# Fitting a minibinder to ribosome-binding factor A

How can a helical protein grip a surface that mixes greasy side chains with hydroxyls, carboxylates and exposed backbone? Bacterial ribosome-binding factor A poses this problem for a 90-residue minibinder. All structures here are computed, and each outcome reflects a model's assessment of the interface rather than a measurement.

Target: MSIKHERLEGTILKEVSEILSTVIKNPKYGFVTVTDVQVTRDISFANIYVSFLNTKDVKSQDRLEELKRVKGVVRGELAKRLKIRKVPELIFKIDDSIDKGNRIEEILEDLKKTKE

Starting binder: QEEEEEERKLKKKFKTEFNNQLFNLENLREEMKKEEEEEDEEKRKKLEKAEDIINKGKSLREEMEKNKLTLKEIISITKSFEKDIYKFLQ

Mutations are always in the binder. Each step is compared with the parent sequence, the best design so far.

## Step 1

Q: In helix 1, Thr16 grazes the target, while Glu17 hydrogen-bonds to target Ser51 and touches Ile98. In helix 3, Ile75 and Lys79 make glancing contacts. Is T16N+E17M+I75Y+K79N predicted to bind worse than the parent sequence?

A: No, better, and all four are kept. Asn16 meets target Leu13, Met17 lies against Thr33, Thr35 and Ile98, and Tyr75 reaches Ile104 and the Gly101 backbone. Asn79 has no steady partner. Broader packing may explain the gain, but no mutation is isolated.

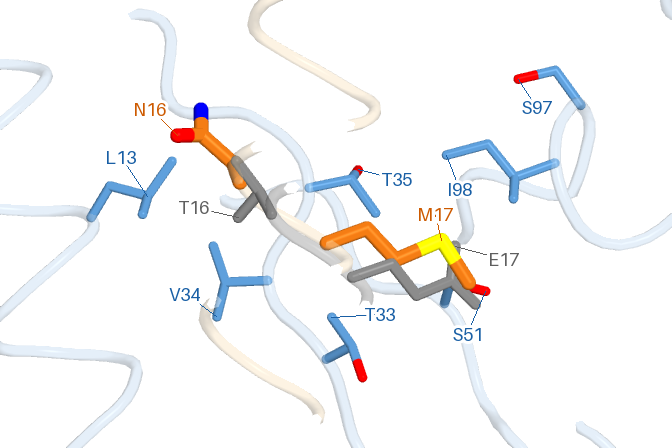
E17M and T16N near target Leu13, Thr33, Thr35 and Ile98, with old side chains gray, new ones orange and target residues blue. Only one of the repeated predictions is pictured each time, with dashes for its possible hydrogen bonds; the text counts only contacts that most of the models share.

## Step 2

Q: Phe23 touches target Glu18 and Ser21, Glu31 is free, Leu71 touches Leu108, and Glu82 lies on Leu53 near Asp99. Where does F23Y+E31R+L71V+E82R stand in predicted binding?

A: Behind the parent sequence. Arg82 pairs with target Asp99 and Arg31 bonds to the Ser21 backbone, but Tyr23 loses Ser21 and Val71 loses Leu108. Lost packing may outweigh the new polar contacts.

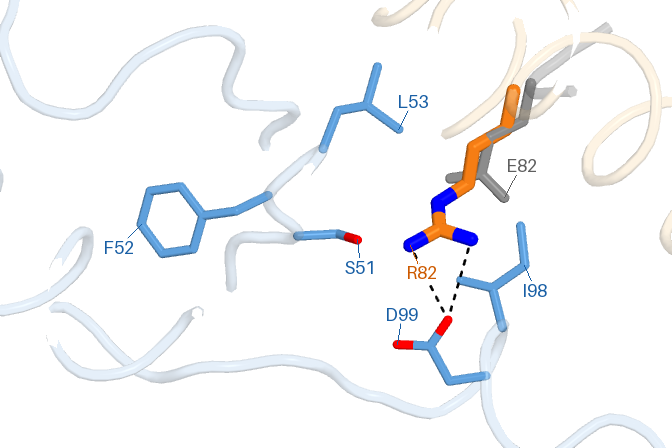
E82R near target Leu53, Ile98 and Asp99.

## Step 3

Q: Early in helix 1, Glu3 touches target Lys115, Glu6 is free and Leu10 touches Ile107. Would E3Y+E6D+L10Y be expected to bind less well?

A: Yes, less well. All three new residues reach target Leu111, and Tyr3 adds Lys112. These extra contacts do not explain the decline.

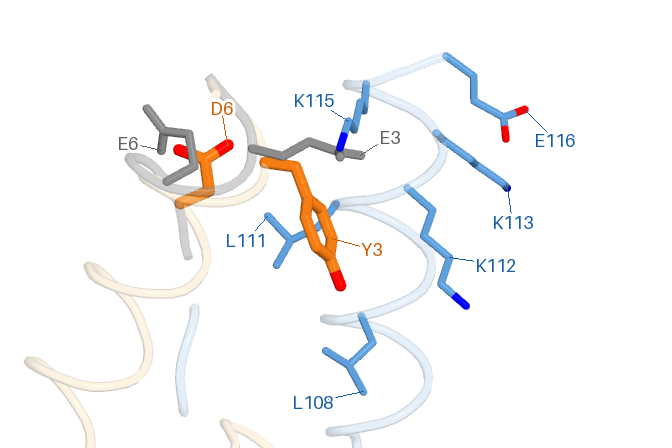
E3Y and E6D near target Leu111, Lys112 and Lys115.

## Step 4

Q: Asn20 rests on target Thr33 and hydrogen-bonds to the Val34 backbone. Does N20S push predicted affinity up or down?

A: Up, so it is kept. Ser20 still meets target Thr33, and binder Asn16 gains Thr35. The smaller side chain probably lets helix 1 settle against this strand.

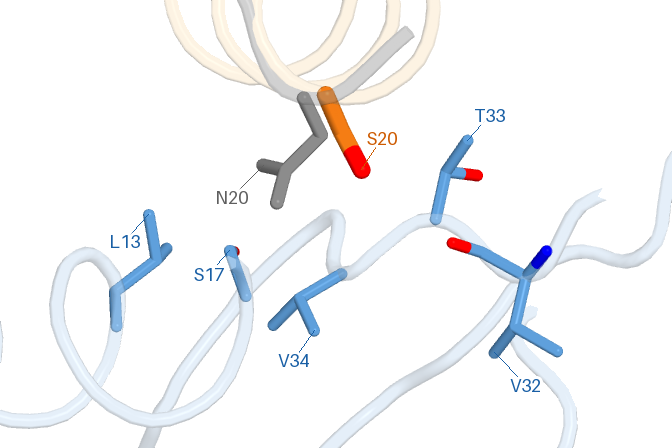
N20S near target Ser17, Thr33 and Val34.

## Step 5

Q: Lys13 forms a salt bridge with target Asp95 and contacts Asp36, Ser97 and Ile98. Gln21 touches Thr33. Does K13R+Q21A weaken modelled binding?

A: No, it strengthens it, and both are kept. Arg13 bridges target Asp36 and Asp95, Ala21 grazes Phe31 and Thr33, and binder Ser20 gains a hydrogen bond to target Ser17. Arginine's broad charged group plausibly suits two carboxylates, though alanine may contribute.

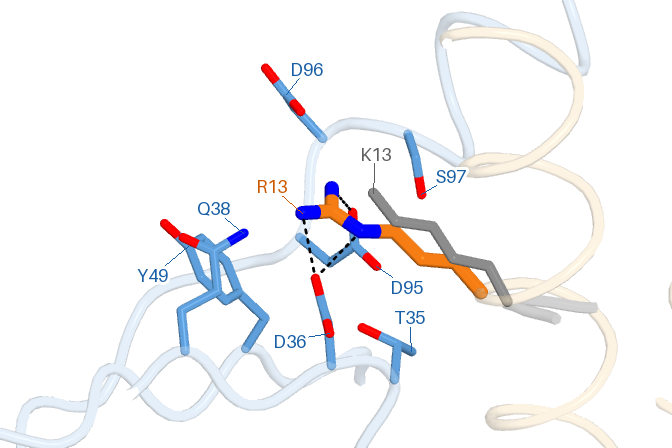
K13R near target Thr35, Asp36 and Asp95.

## Step 6

Q: Ser20 bonds to target Ser17 and the Val34 backbone, and Asn24 to the Val32 backbone. Leu28 covers Pro27 and Phe31, and Glu82 touches Leu53. Is S20I+N24G+L28A+E82L predicted to bind worse?

A: Yes, far worse, with no reliable bound structure. Removing two hydrogen-bonding side chains and introducing helix-loosening glycine could both hurt.

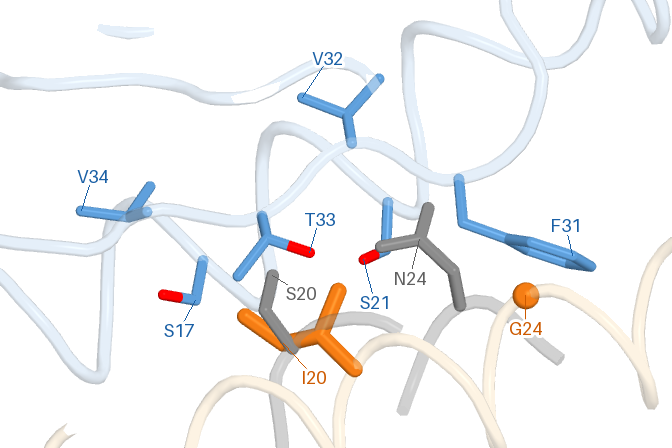
S20I and N24G near target Ser17, Phe31, Val32 and Val34.

## Step 7

Q: Glu6 has no lasting target partner. Where does E6R stand in predicted binding?

A: Level with the parent sequence, which stays. Arg6 touches target Leu111, but this position seems too peripheral for charge reversal to matter.

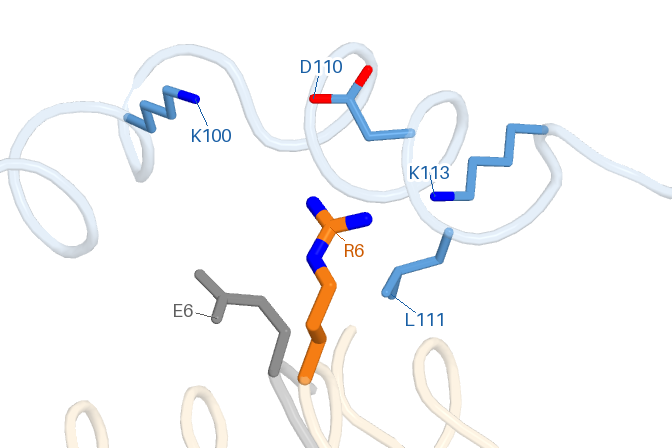
E6R near target Asp110 and Leu111.

## Step 8

Q: Arg13 bridges target Asp36 and Asp95, Leu25 touches Phe31, and Leu71 touches Ile104. Would R13L+L25V+L71I be expected to bind less well?

A: Yes, much less well, and the model cannot place the binder with confidence. Leucine cannot form salt bridges, a likely cause, although the other mutations may share responsibility.

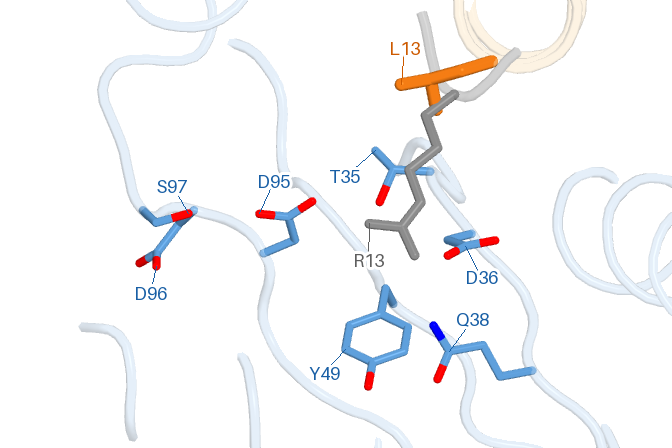
R13L near target Asp36 and Asp95.

## Step 9

Q: Phe14 touches target Ile98 and Gly101, Leu28 covers Pro27 and Phe31, Tyr75 bonds to Asn102, and Glu82 meets Leu53. Does F14K+L28F+Y75F+E82Q move predicted affinity up or down?

A: Sharply down. Phe28 and Gln82 keep the same partners, while Phe75 touches target Gly101 and Asn102 without the hydrogen bond. Lys14 brings a charge beside greasy Ile98, which may be costly.

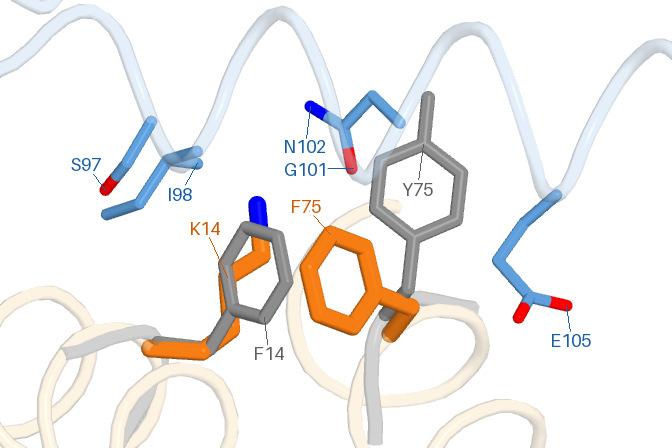
Y75F and F14K near target Ile98, Gly101 and Asn102.

## Step 10

Q: Leu10 touches target Ser97 and Lys100, Leu25 meets Phe31, Asn27 bonds to Ser21, and Glu82 meets Leu53. Does L10V+L25P+N27F+E82Q weaken modelled binding?

A: Yes, severely, leaving no trustworthy complex. Proline is the chief suspect, since it lacks the backbone hydrogen that helix 1 needs.

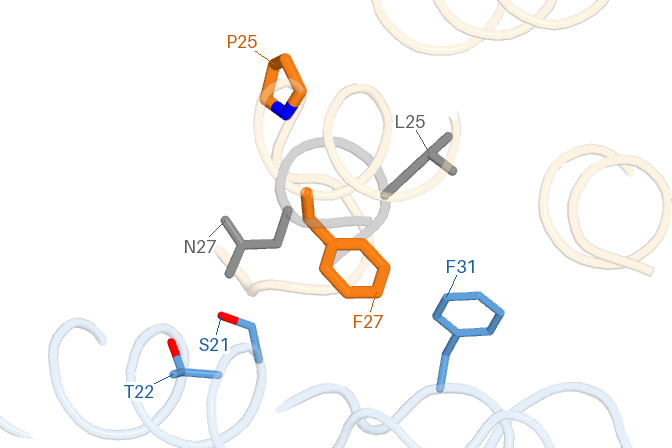
N27F and L25P near target Ser21, Thr22 and Phe31.

## Step 11

Q: Arg13 lies against target Thr35 and pairs with Asp36 and Asp95. Is R13E predicted to bind worse?

A: Yes, far worse, and the binder's placement becomes uncertain. This single mutation isolates position 13, where glutamate presumably replaces attraction to both aspartates with repulsion.

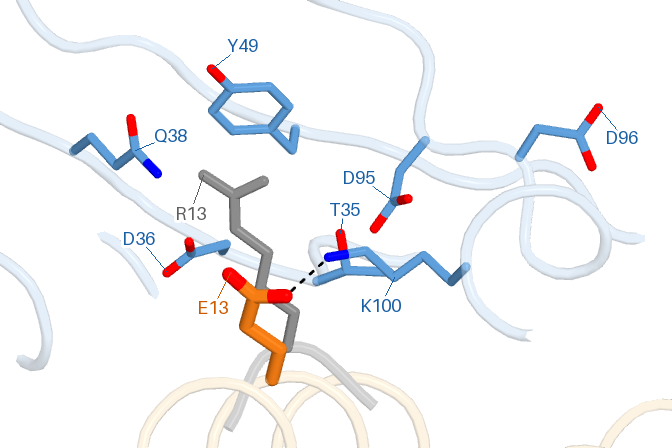
R13E near target Thr35, Asp36 and Asp95.

## Step 12

Q: Asn27 hydrogen-bonds to target Ser21, while Glu31 and Phe81 lack steady partners. Where does N27T+E31D+F81Y stand in predicted binding?

A: Ahead of the parent sequence, and all three are kept. Thr27 and binder Phe23 now touch target Thr22, binder Ala21 settles on Phe31, and binder Tyr75 bonds to the Ser97 backbone. Asp31 and Tyr81 remain free. The binder may sit better overall, but credit cannot be divided.

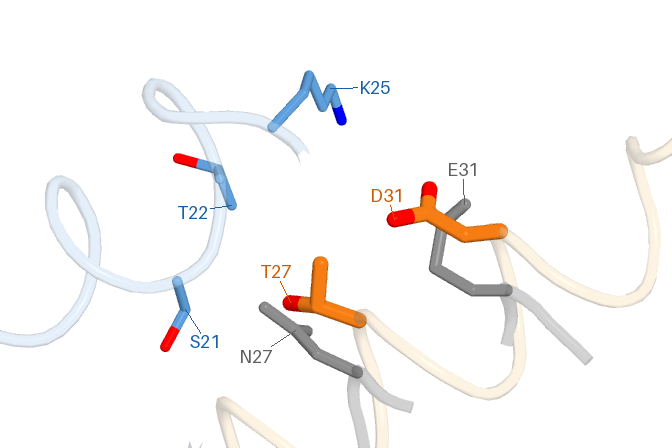
N27T and E31D near target Ser21, Thr22 and Lys25.

## Step 13

Q: Ala21 rests on target Phe31. Would A21V be expected to bind less well?

A: Yes, less well. Val21 only brushes target Phe31 and Thr33, and nearby binder residues lose contacts with Ser21 and Thr22. The branched side chain probably props the helix away.

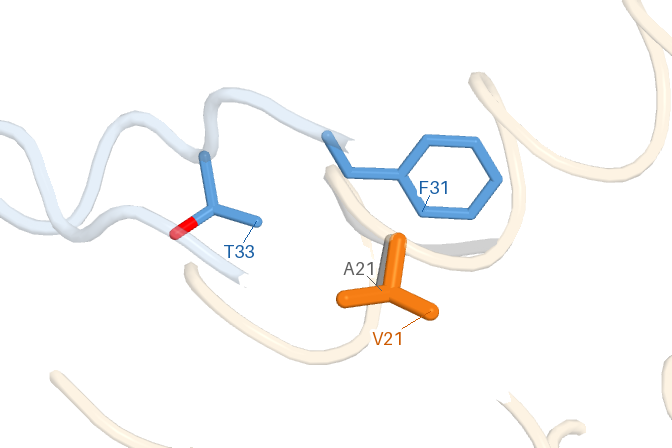
A21V near target Phe31 and Thr33.

## Step 14

Q: Leu10 touches target Ser97, Asn16 meets Leu13 and bonds to the Thr35 backbone, and Leu89 touches Phe31. Does L10K+N16D+L89F send predicted affinity up or down?

A: Far down, without a dependable bound arrangement. Aspartate lacks asparagine's hydrogen-bond donor, which may matter here, but the three effects cannot be separated.

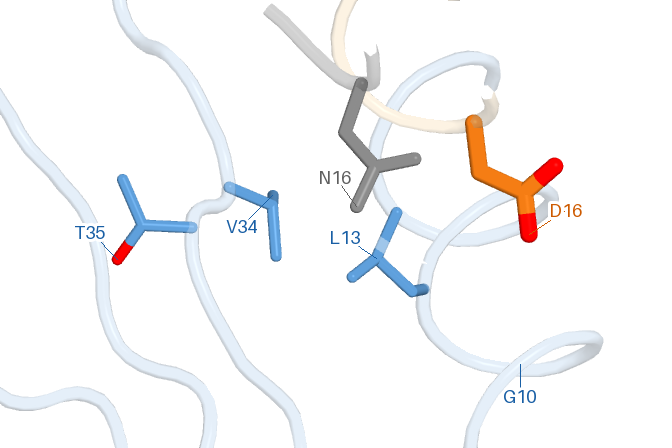
N16D near target Leu13, Val34 and Thr35.

## Step 15

Q: Leu10 lies against target Ser97. Does L10F weaken modelled binding?

A: Yes, it does. Phe10 finds no steady partner, and binder Tyr75 loses its bond to the target's Ser97 backbone. A ring seems to fit poorly, consistent with the decline when Tyr10 appears in step 3.

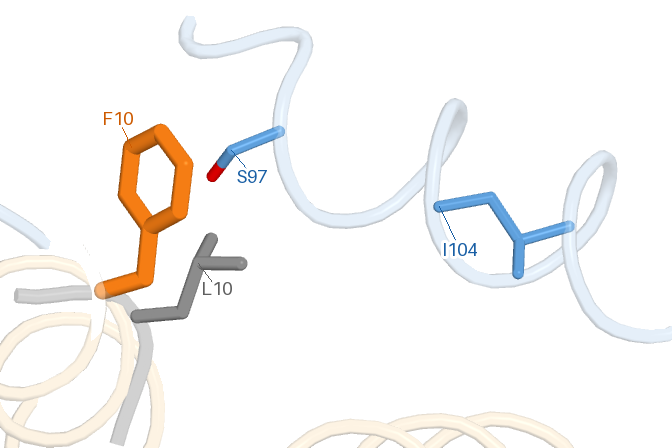
L10F near target Ser97 and Ile104.

## Step 16

Q: Tyr86 skims target Leu53, Asn54 and Asp57. Is Y86E predicted to bind worse?

A: No, they are comparable, and the parent sequence stays. Glu86 touches target Asn54. This edge position apparently has little need for a ring.

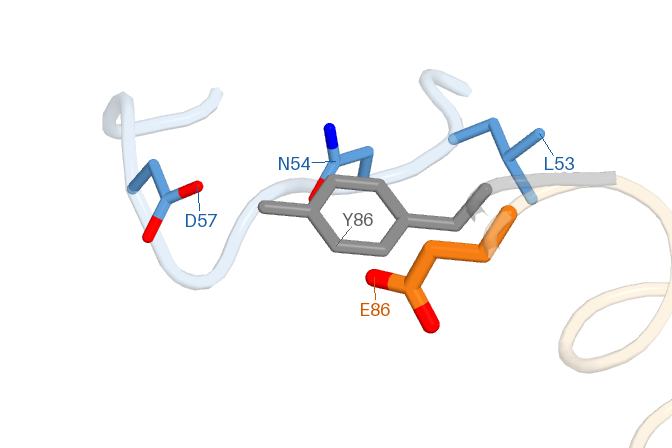
Y86E near target Leu53, Asn54 and Asp57.

## Step 17

Q: Ser20 touches target Thr33 and bonds to Ser17 and the Val34 backbone. Where does S20Y stand in predicted binding?

A: Far behind, with no convincing docked structure. Tyrosine retains a hydroxyl but is probably too large for a spot where serine outdoes even asparagine.

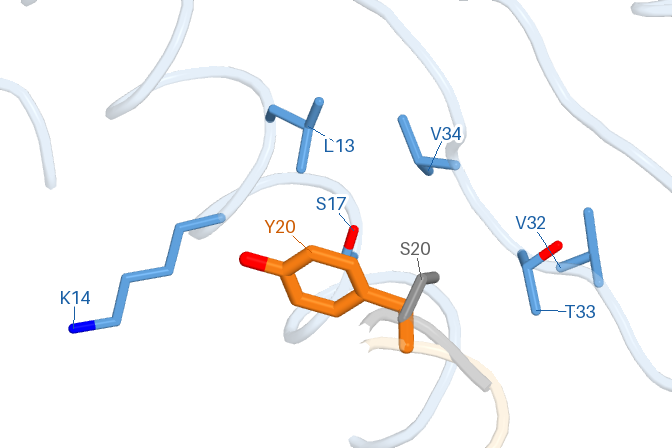
S20Y near target Ser17, Thr33 and Val34.

## Step 18

Q: Ala21 and Leu89 both touch target Phe31, and Lys72 touches Glu105. Would A21F+K72Y+L89Y be expected to bind less well?

A: Yes, much less well, and no reliable complex emerges. Crowding at position 21 would agree with the valine result, though either tyrosine could contribute.

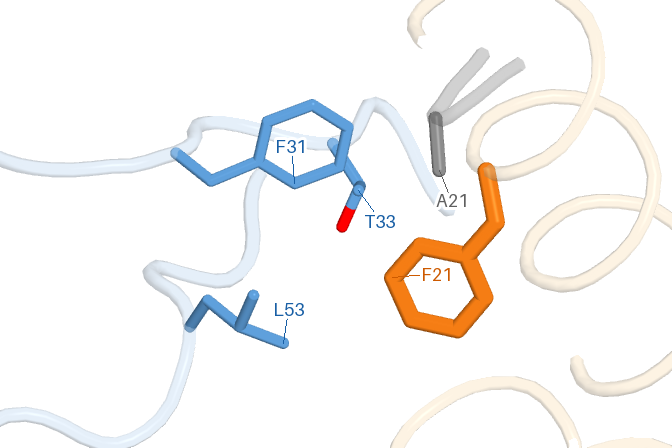
A21F near target Phe31, Thr33 and Leu53.

## What this target wants

The best design comes from step 12 and carries K13R+T16N+E17M+N20S+Q21A+N27T+E31D+I75Y+K79N+F81Y. It is predicted to bind far better than the start, with a confidently modelled interface.

Final binder: QEEEEEERKLKKRFKNMFNSALFNLETLREDMKKEEEEEDEEKRKKLEKAEDIINKGKSLREEMEKNKLTLKEIYSITNSYEKDIYKFLQ

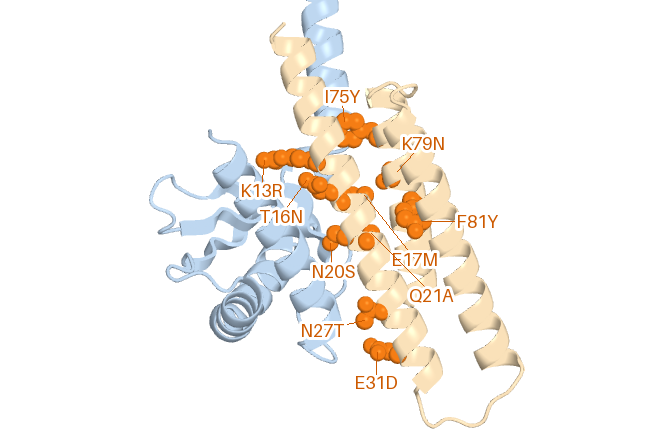
The whole final complex, with the target pale blue, the binder pale orange and side chains that differ from the start as orange spheres.

The predictions favor a close fit along helix 1: a positive residue at 13, here arginine, facing target Asp36 and Asp95; small, polar serine at 20; and alanine at 21 against target Phe31. Single mutations support these positions, as well as leucine over phenylalanine at 10.

Other preferences rest on contacts and grouped mutations. Binder Asn16 and Met17 line the target strand around Thr35, Phe14 covers Ile98, and Phe23 and Thr27 meet Thr22. Hydrophobic Leu25, Ile85 and Leu89 surround target Phe31, while Tyr75 offers a ring to Ile104 and a hydroxyl to the Ser97 backbone. Binder positions 6 and 86 tolerate the changes tried.

The predictions argue against negative charge at 13, bulk at 20 or 21, a ring at 10 and, less directly, proline within helix 1.